A binder for this site has to cover exposed hydrophobic side chains while also accommodating the carboxylates and backbone polar groups beside them. The site belongs to a DUF177 domain-containing protein from Thermodesulfobium, and the binder is a helical minibinder of 89 residues. All structures and outcomes here are computed predictions, with no binding measured.

Target sequence: MRVDVSQILDDVGSSIRIKTQEAAQFDEPSLEFCSPIDFDLTLTNVGKAILVQGKIKGTLVMECAICLNKFKQKIEFELNDEFVKGKPNEDQFAIHGKEIDLSELLRQEFLLWFPMKPVCVLCREDIKEVNISGSTKKASF

Starting binder sequence: QDILERLYAALLAAISRGFRFEFLDRDAVDELIPAIRKLAEGTSSPSEREILYRIADKMEYYFFKERNEEAFELFPRVFFRHYRRFLRQ

Predicted starting complex, target first:
């Protein structure tokens, strides 16, 4: 998930748009994608950093925690993250040469949005009859 | 705010030593998770609130239930990246 930013790196205020589909390029055993990741991003030189904004969509295979059947679940999230030009601290990402590597940022966000207890549609309906709290209604469940 | 920065410094120290639960101040984790949830309760943006609750839930799960150092290490970093972004807005 590497993006060439050489065109905007020295031109503060400039931006590039990336709208594409690409296979995940990070090794994460807990994340099984069943299709390419959808990228709709704008990268902007904001002076000290490149700002990455936009939407990410991935469809993953999950195992239902109740019935153990595999099912497909879409995970969607927005990016609003900076890649700094200088030395990063522990909570920052940095530009590498003339490229930005989105792989670790995406791995972190997909792991954040991945449900701790995946539940398929059928089992989710059964749970609603017994103990409805509403916390499992989001796509990110 | 002071407690969050203090806890961040403690977590950075543990990470620099190759992050293991034995290097982590357990009282810091016990303070951080509720502090994140309290921050989420005070956050007006629904999407920001959901992110903060998810982070707290992930940290709690990997620290207390699964005891997974590698998985746990990630979420304090994710928290402070999102938290600093929220403060800039």
């Amino acid at each position: 998930m590497r993006v060439d930013v050489s065109q905007i790196l020295d031109d503060v205020g400039s931006s590039i748009r990336i709208k594409t589909q690409e296979a995940a390029q990070f090794d994460e055993p807990s994340l099984e994608f069943c299709s390419p990741i959808d990228f709709d991003l704008t990268l902007t030189n904001v002076g000290k950093a490149i700002l990455v904004q936009g939407k990410i969509k991935g469809t993953l295979v999950m195992e239902c925690a109740i019935c153990l059947n595999k099912f497909k679940q879409k995970i969607e999230f927005e990016l609003n993250d900076e890649f700094v030009k200088g030395k990063p601290n522990e909570d920052q990402f940095a530009i590498h040469g003339k490229e930005i590597d989105l792989s670790e940022l995406l791995r972190q966000e997909f792991l954040l949005w991945f449900p701790m207890k995946p539940v398929c549609v059928l089992c989710r309906e059964d749970i609603k009859e017994v103990n409805i709290s509403g916390s499992t209604k989001k796509a990110s469940f | 705010q002071d407690i969050l920065e203090r806890l961040y410094a403690a977590l950075l120290a543990a990470i620099s030593r190759g992050f293991r639960f034995e290097f982590l101040d357990r009282d810091a984790v016990d303070e951080l998770i509720p502090a994140i949830r309290k921050l989420a309760e005070g956050t007006s943006s629904p999407s920001e609130r959901e992110i903060l609750y998810r982070i707290a839930d992930k940290m709690e799960y990997y620290f207390f239930k699964e005891r997974n150092e590698e998985a746990f290490e990630l979420f304090p970093r994710v928290f402070f990246r999102h938290y600093r972004r929220f403060l800039r807005q």

In the starting model, binder helix 3 lies along the target's largely hydrophobic stretch from Leu111 to Met116. Helix 4 runs from that stretch to the target's acidic Asp81, Glu90, Asp91 and Glu109, and helix 1 also reaches Glu90 and Asp91. Mutations are always in the binder. Each variant is built on, and compared with, the working design, meaning the best so far.

The first variant combines p.Lys58Val, p.His82Tyr and p.Arg84Lys. Lys58, in helix 3, hydrogen-bonds to the target backbone at Leu111 and Phe114 and rests against Leu112 and Met116. In helix 4, His82 hydrogen-bonds to target Glu109, and Arg84 forms a salt bridge with target Asp91. When these mutations enter the working design, predicted binding is greatly weakened, and the binder cannot be placed reliably. Valine cannot replace lysine's hydrogen bonds, though any of the three changes could contribute.

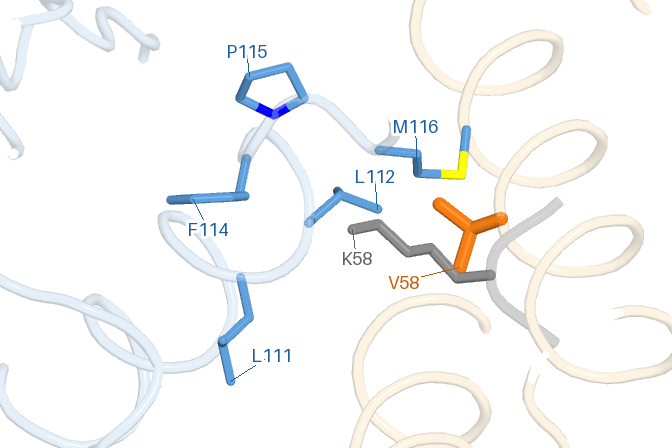
The p.Lys58Val site beside target Leu111, Leu112, Phe114 and Met116, with the old side chain gray, the new one orange and target residues blue. Here and below, any dashes link polar atoms that lie close in one sampled model; the text goes by what most predictions agree on, which may be fewer bonds.

Next come p.Tyr61Trp, p.Phe80Val and p.Arg85Val. Tyr61 leans on target Met116, Phe80 meets target Asp91, and Arg85 hydrogen-bonds to the backbone of target Asn80. The predicted outcome for target engagement is essentially no change, so the mutations are not kept. Trp61 spans target Met116 and Lys117, Val80 still reaches Asp91, and Val85 only grazes Asn80. Binder Ser16 replaces Leu12 against target Glu90, and binder Arg54 gains target Leu112. These positions seem tolerant, unless gains and losses cancel.

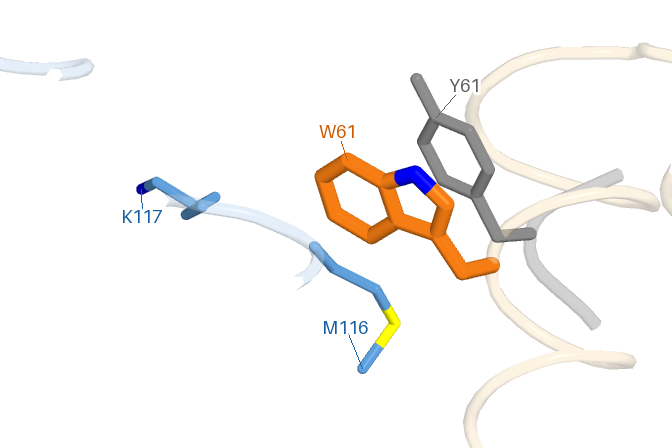
The p.Tyr61Trp site with target Met116 and Lys117.

Another variant carries p.Glu50Arg, p.Lys58Leu and p.Arg85Ile. Glu50 lies against target Trp113, while Lys58 and Arg85 both bond to the target backbone. Together the mutations render the modelled binder far less sticky, with no dependable docking geometry. Leucine suits hydrophobic neighbours, but its side chain donates no hydrogen bond, a plausible problem at position 58.

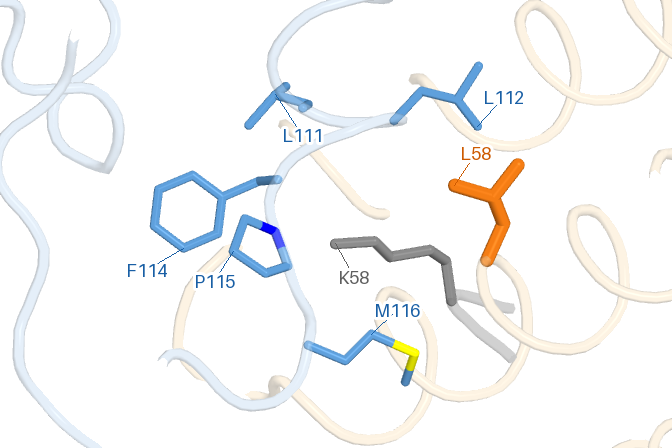
The p.Lys58Leu site among target Leu111, Leu112, Phe114 and Met116.

In helix 4, p.Leu74Phe, p.Phe80Trp and p.Phe86Ala are tried together. Leu74 touches target Gln108 and Leu111, Phe80 touches target Asp91, and Phe86 has no lasting target contact. With these introduced, computed binding is much weaker. Phe74 adds target Arg107, Trp80 hydrogen-bonds to Asp91 and binder Ile55 reaches target Leu112, while binder Arg54 loses its bond to the target's Trp113 backbone. The contacts hardly explain so large a loss; trimming Phe86 might disturb the binder's own packing.

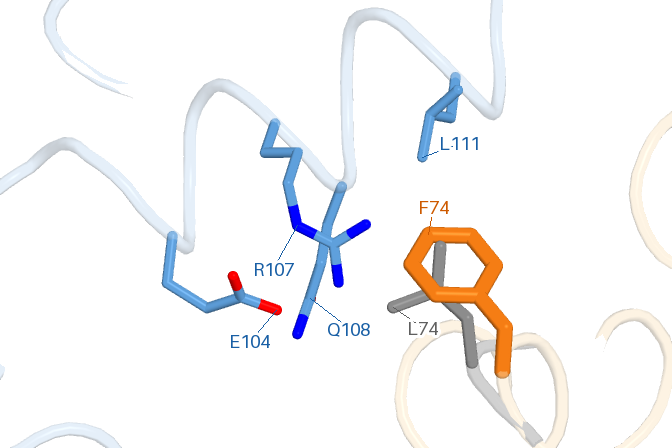
The p.Leu74Phe site with target Arg107, Gln108 and Leu111.

The pair p.Asp57Glu and p.Phe75His alters Asp57, beside target Met116, and Phe75, which covers target Leu111 and Leu112. The result for predicted engagement is a large loss, and the complex becomes uncertain. A polar imidazole is probably a poor partner for two leucines, although its effect is not isolated.

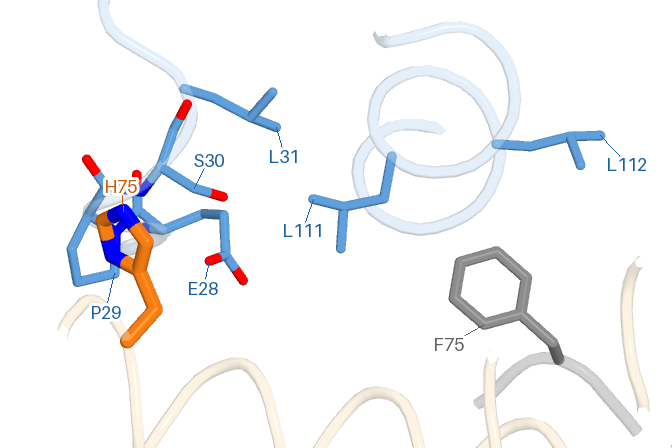
The p.Phe75His mutation overlaid on the earlier pose, near target Leu31, Leu111 and Leu112.

Combining p.Lys58Leu with p.His82Met replaces the lysine bonded to the target backbone and the histidine bonded to target Glu109. This leaves the binder far less sticky in the prediction, without a trustworthy placement. Both mutations exchange a hydrogen-bond donor for a nonpolar side chain, which may leave polar target groups unsatisfied.

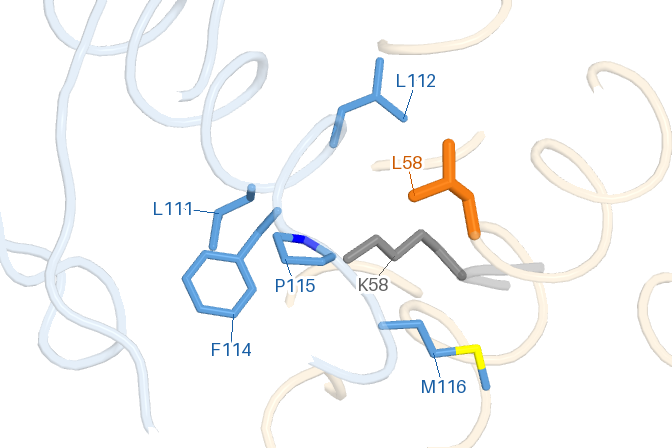
A view of p.Lys58Leu against target Leu111, Leu112 and Phe114 to Met116.

The mutations p.Glu50Thr, p.Arg81Tyr and p.Arg85Ser follow. Binder Arg81 forms salt bridges with target Asp81 and Glu109, hydrogen-bonds to Gln108 and lies against Phe93. Glu50 and Arg85 contact target Trp113 and Asn80, respectively. Once the three are introduced, predicted binding falls sharply and no clear arrangement emerges. Neutral tyrosine cannot balance two carboxylates as arginine does, making it a likely contributor.

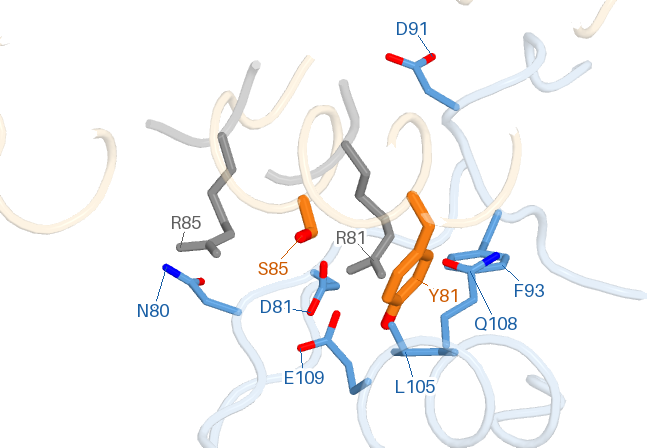
The p.Arg81Tyr and p.Arg85Ser mutations overlaid on the earlier pose, with target Asn80, Asp81, Phe93 and Glu109.

Now p.Asp57Glu is paired with p.His82Met, at residues contacting target Met116 and Glu109, respectively. The computed outcome is a heavy loss of engagement, with the binder's position unresolved. Losing histidine's hydrogen bond may matter, but the longer acid at 57 cannot be excluded.

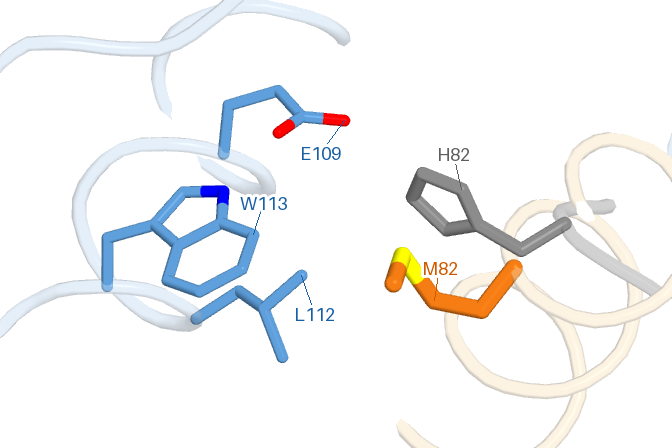
The p.His82Met site with target Glu109, Leu112 and Trp113.

With p.Arg81Ser and p.Arg84Gly, the variant changes the arginine between target Asp81 and Glu109 and the one paired with target Asp91. These make the binder much less sticky in the model, which settles on no credible complex. Removing two positive charges from opposite an acidic patch is the likely cause, and glycine may also loosen helix 4.

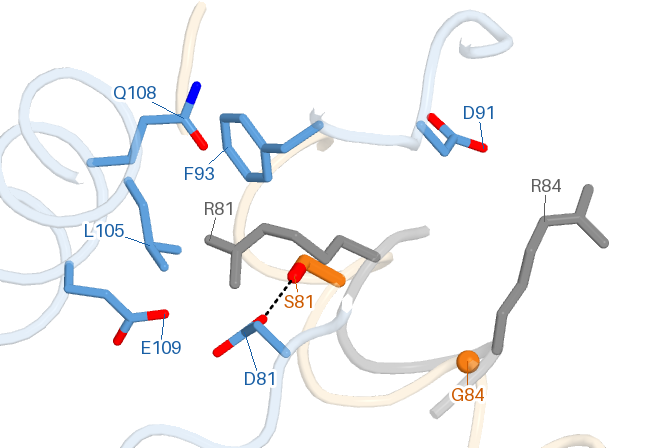
The p.Arg81Ser and p.Arg84Gly sites facing target Asp81, Asp91 and Glu109.

The next set is p.Glu50Gln, p.Arg54Ser and p.Arg77Gln. Glu50 and Arg54 both touch target Trp113, Arg54 also bonds to its backbone, and Arg77 forms a salt bridge with target Glu90. When they enter the working design, expected binding is greatly weakened. Gln50 stays on Trp113, Ser54 shifts to target Leu112 and its backbone, and Gln77 merely brushes target Gln108. The lost salt bridge and serine's short reach could both contribute.

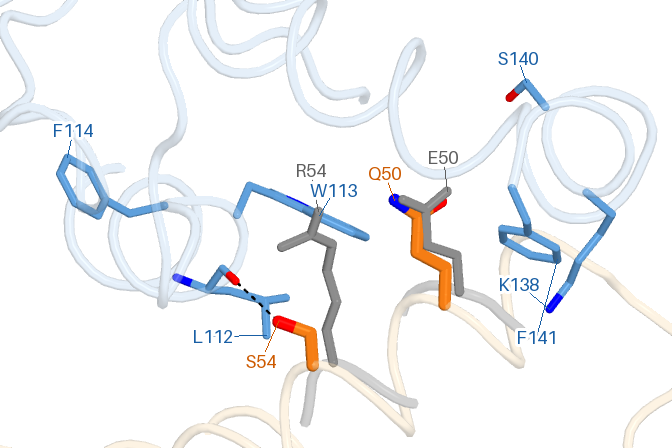
The p.Arg54Ser and p.Glu50Gln sites with target Leu112, Trp113 and Phe114.

Aromatic rings arrive with p.Lys58Tyr and p.Arg81Trp, replacing the lysine on the target backbone and the arginine between target Asp81 and Glu109. The outcome for modelled engagement is a large loss, with no reliable bound structure. Bulk apparently does not substitute for flexible, charged donors at one or both sites.

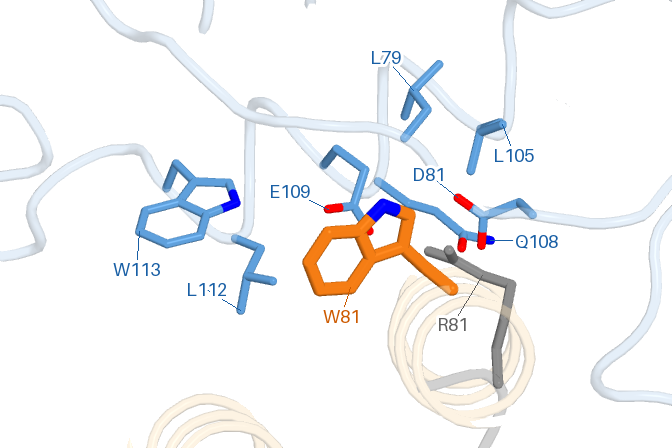
The p.Arg81Trp mutation overlaid on the earlier pose, among target Asp81, Gln108 and Glu109.

A further variant joins p.Ser16Lys, p.Glu50Arg and p.Arg85Ile. Ser16, in helix 1, has no persistent target contact, Glu50 touches target Trp113, and Arg85 bonds to target Asn80. The mutations render the binder stickier in the prediction, and this becomes the working design. Lys16 skims target Glu90, Arg50 stays on Trp113, and Ile85 rests on target Asp81. Binder Arg54 gains hydrogen bonds to the target backbone at Leu112 and Phe114, while binder Ile51 eases off Trp113. Those bonds and a more positive charge near an acidic site may explain the gain. Since p.Glu50Arg and p.Arg85Ile also appear in the third variant, its loss now points to p.Lys58Leu.

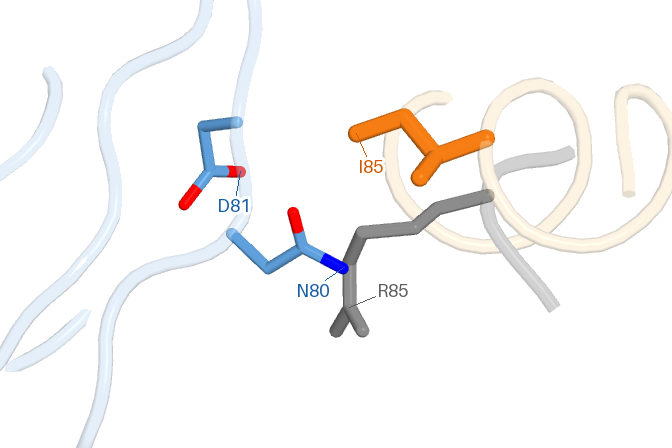
The p.Arg85Ile site with target Asn80 and Asp81.

On this background come p.Asp57Glu, p.Glu69Lys and p.His82Met. Asp57 now only grazes target Met116, Glu69 has no regular target partner, and His82 bonds to target Glu109. With these added, predicted binding drops steeply and the docking is uncertain. The changes at 57 and 82 again fare badly together, and extra positive charge does not rescue them.

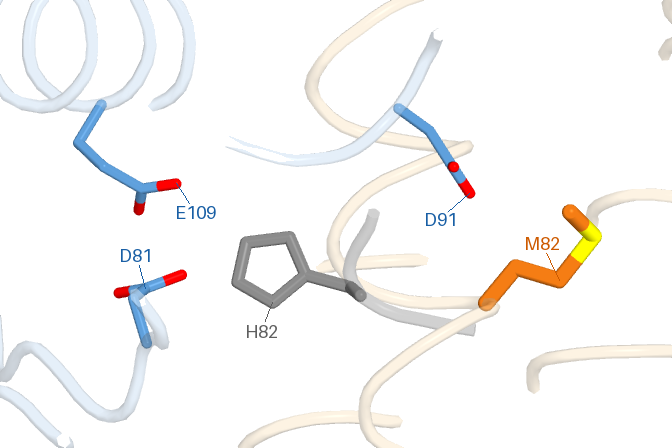
The p.His82Met mutation overlaid on the earlier pose, near target Asp81, Asp91 and Glu109.

Helix 4 then receives p.Leu74Met, p.Arg84Ser and p.Ile85Thr. Leu74 sits against target Gln108 and Leu111, Arg84 pairs with target Asp91, and Ile85 touches target Asp81. The computed effect on engagement is a large loss, leaving no well-defined complex. Removing the salt bridge is a reasonable explanation, though Arg84 is never changed alone.

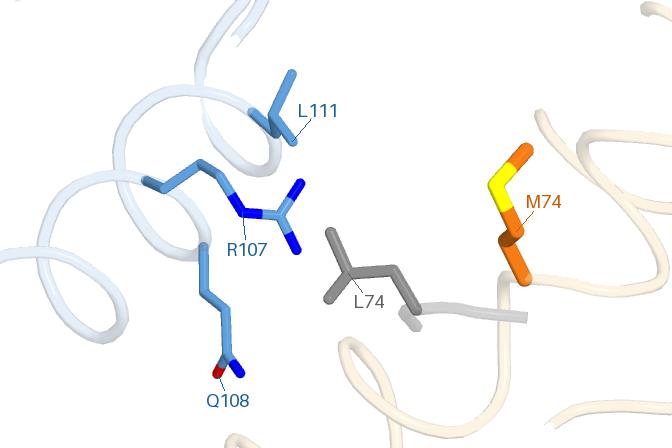
The p.Leu74Met mutation overlaid on the earlier pose, with target Arg107, Gln108 and Leu111.

The mutations p.Ser47Val, in helix 3, and p.Arg67Pro, in a loop, replace residues with no consistent target contact. They make the modelled binder stickier, and both join the working design. Val47 meets target Glu78, which also gains a salt bridge from binder Arg50. Binder Glu48 hydrogen-bonds to target Asn80, and Ile85 reaches target Glu82. Valine may help seat helix 3 against this target strand, while Pro67, still off the interface, may stiffen its loop; their contributions cannot be separated.

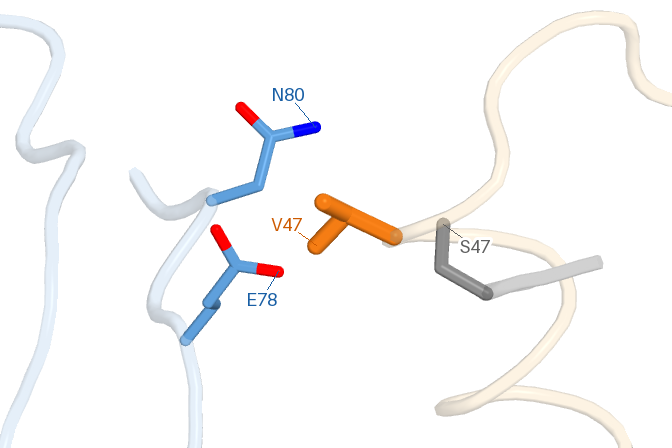
The p.Ser47Val site with target Glu78 and Asn80.

Another variant brings p.Ile3Arg, p.Ile51Thr and p.His82Met. Ile3 has no stable target contact, Ile51 lightly touches target Glu78, Leu112 and Trp113, and His82 now only brushes target Asn80, Asp81 and Glu109. When these are introduced, predicted binding is much weakened. Arg3 and Met82 hold no target contact, and Thr51 remains marginal. Binder Glu48 loses its hydrogen bond to target Asn80, Tyr61 its contact with target Lys117, and Arg88 its salt bridge with target Glu82, although Phe80 regains target Asp91. Such scattered changes suggest a shift in how the helices sit.

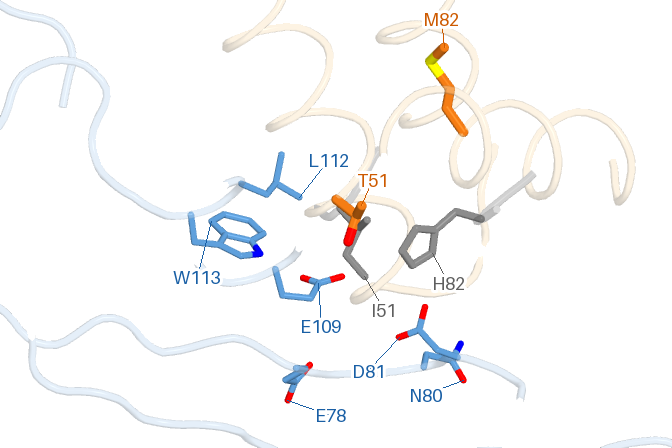
The p.Ile51Thr and p.His82Met sites with target Glu78, Asn80, Glu109 and Trp113.

The best design overall carries p.Ser16Lys, p.Ser47Val, p.Glu50Arg, p.Arg67Pro and p.Arg85Ile. It is predicted to bind far better than the start, with a confidently modelled interface.

Final binder sequence: QDILERLYAALLAAIKRGFRFEFLDRDAVDELIPAIRKLAEGTSSPVERRILYRIADKMEYYFFKEPNEEAFELFPRVFFRHYRIFLRQ

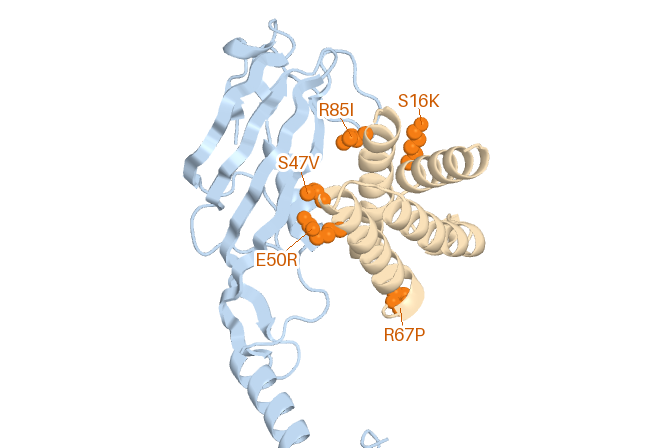
The whole final complex, with the target pale blue, the binder pale orange and side chains that differ from the start as orange spheres.

The predictions favor long, positively charged hydrogen-bond donors in two places: binder Arg54 and Lys58 along the target backbone from Leu111 to Phe114, and binder Arg81 and Arg84 opposite target Asp81, Glu109 and Asp91. Around them, they favor hydrophobic cover, with binder Ile55, Leu74 and Phe75 over target Leu111 and Leu112, and an aromatic residue at 61 on target Met116. Binder Val47, Glu48, Arg50, Ile85 and Arg88 extend the interface along the target strand from Glu78 to Glu82, and position 85 does not need its arginine.

The predictions disfavor hydrophobic or aromatic replacements at binder position 58 and, on evidence from combined mutations only, removing the arginines at 54, 81 or 84, making position 75 polar, or replacing His82. Even beside the target's hydrophobic patch, they favor keeping the side chains that satisfy its backbone.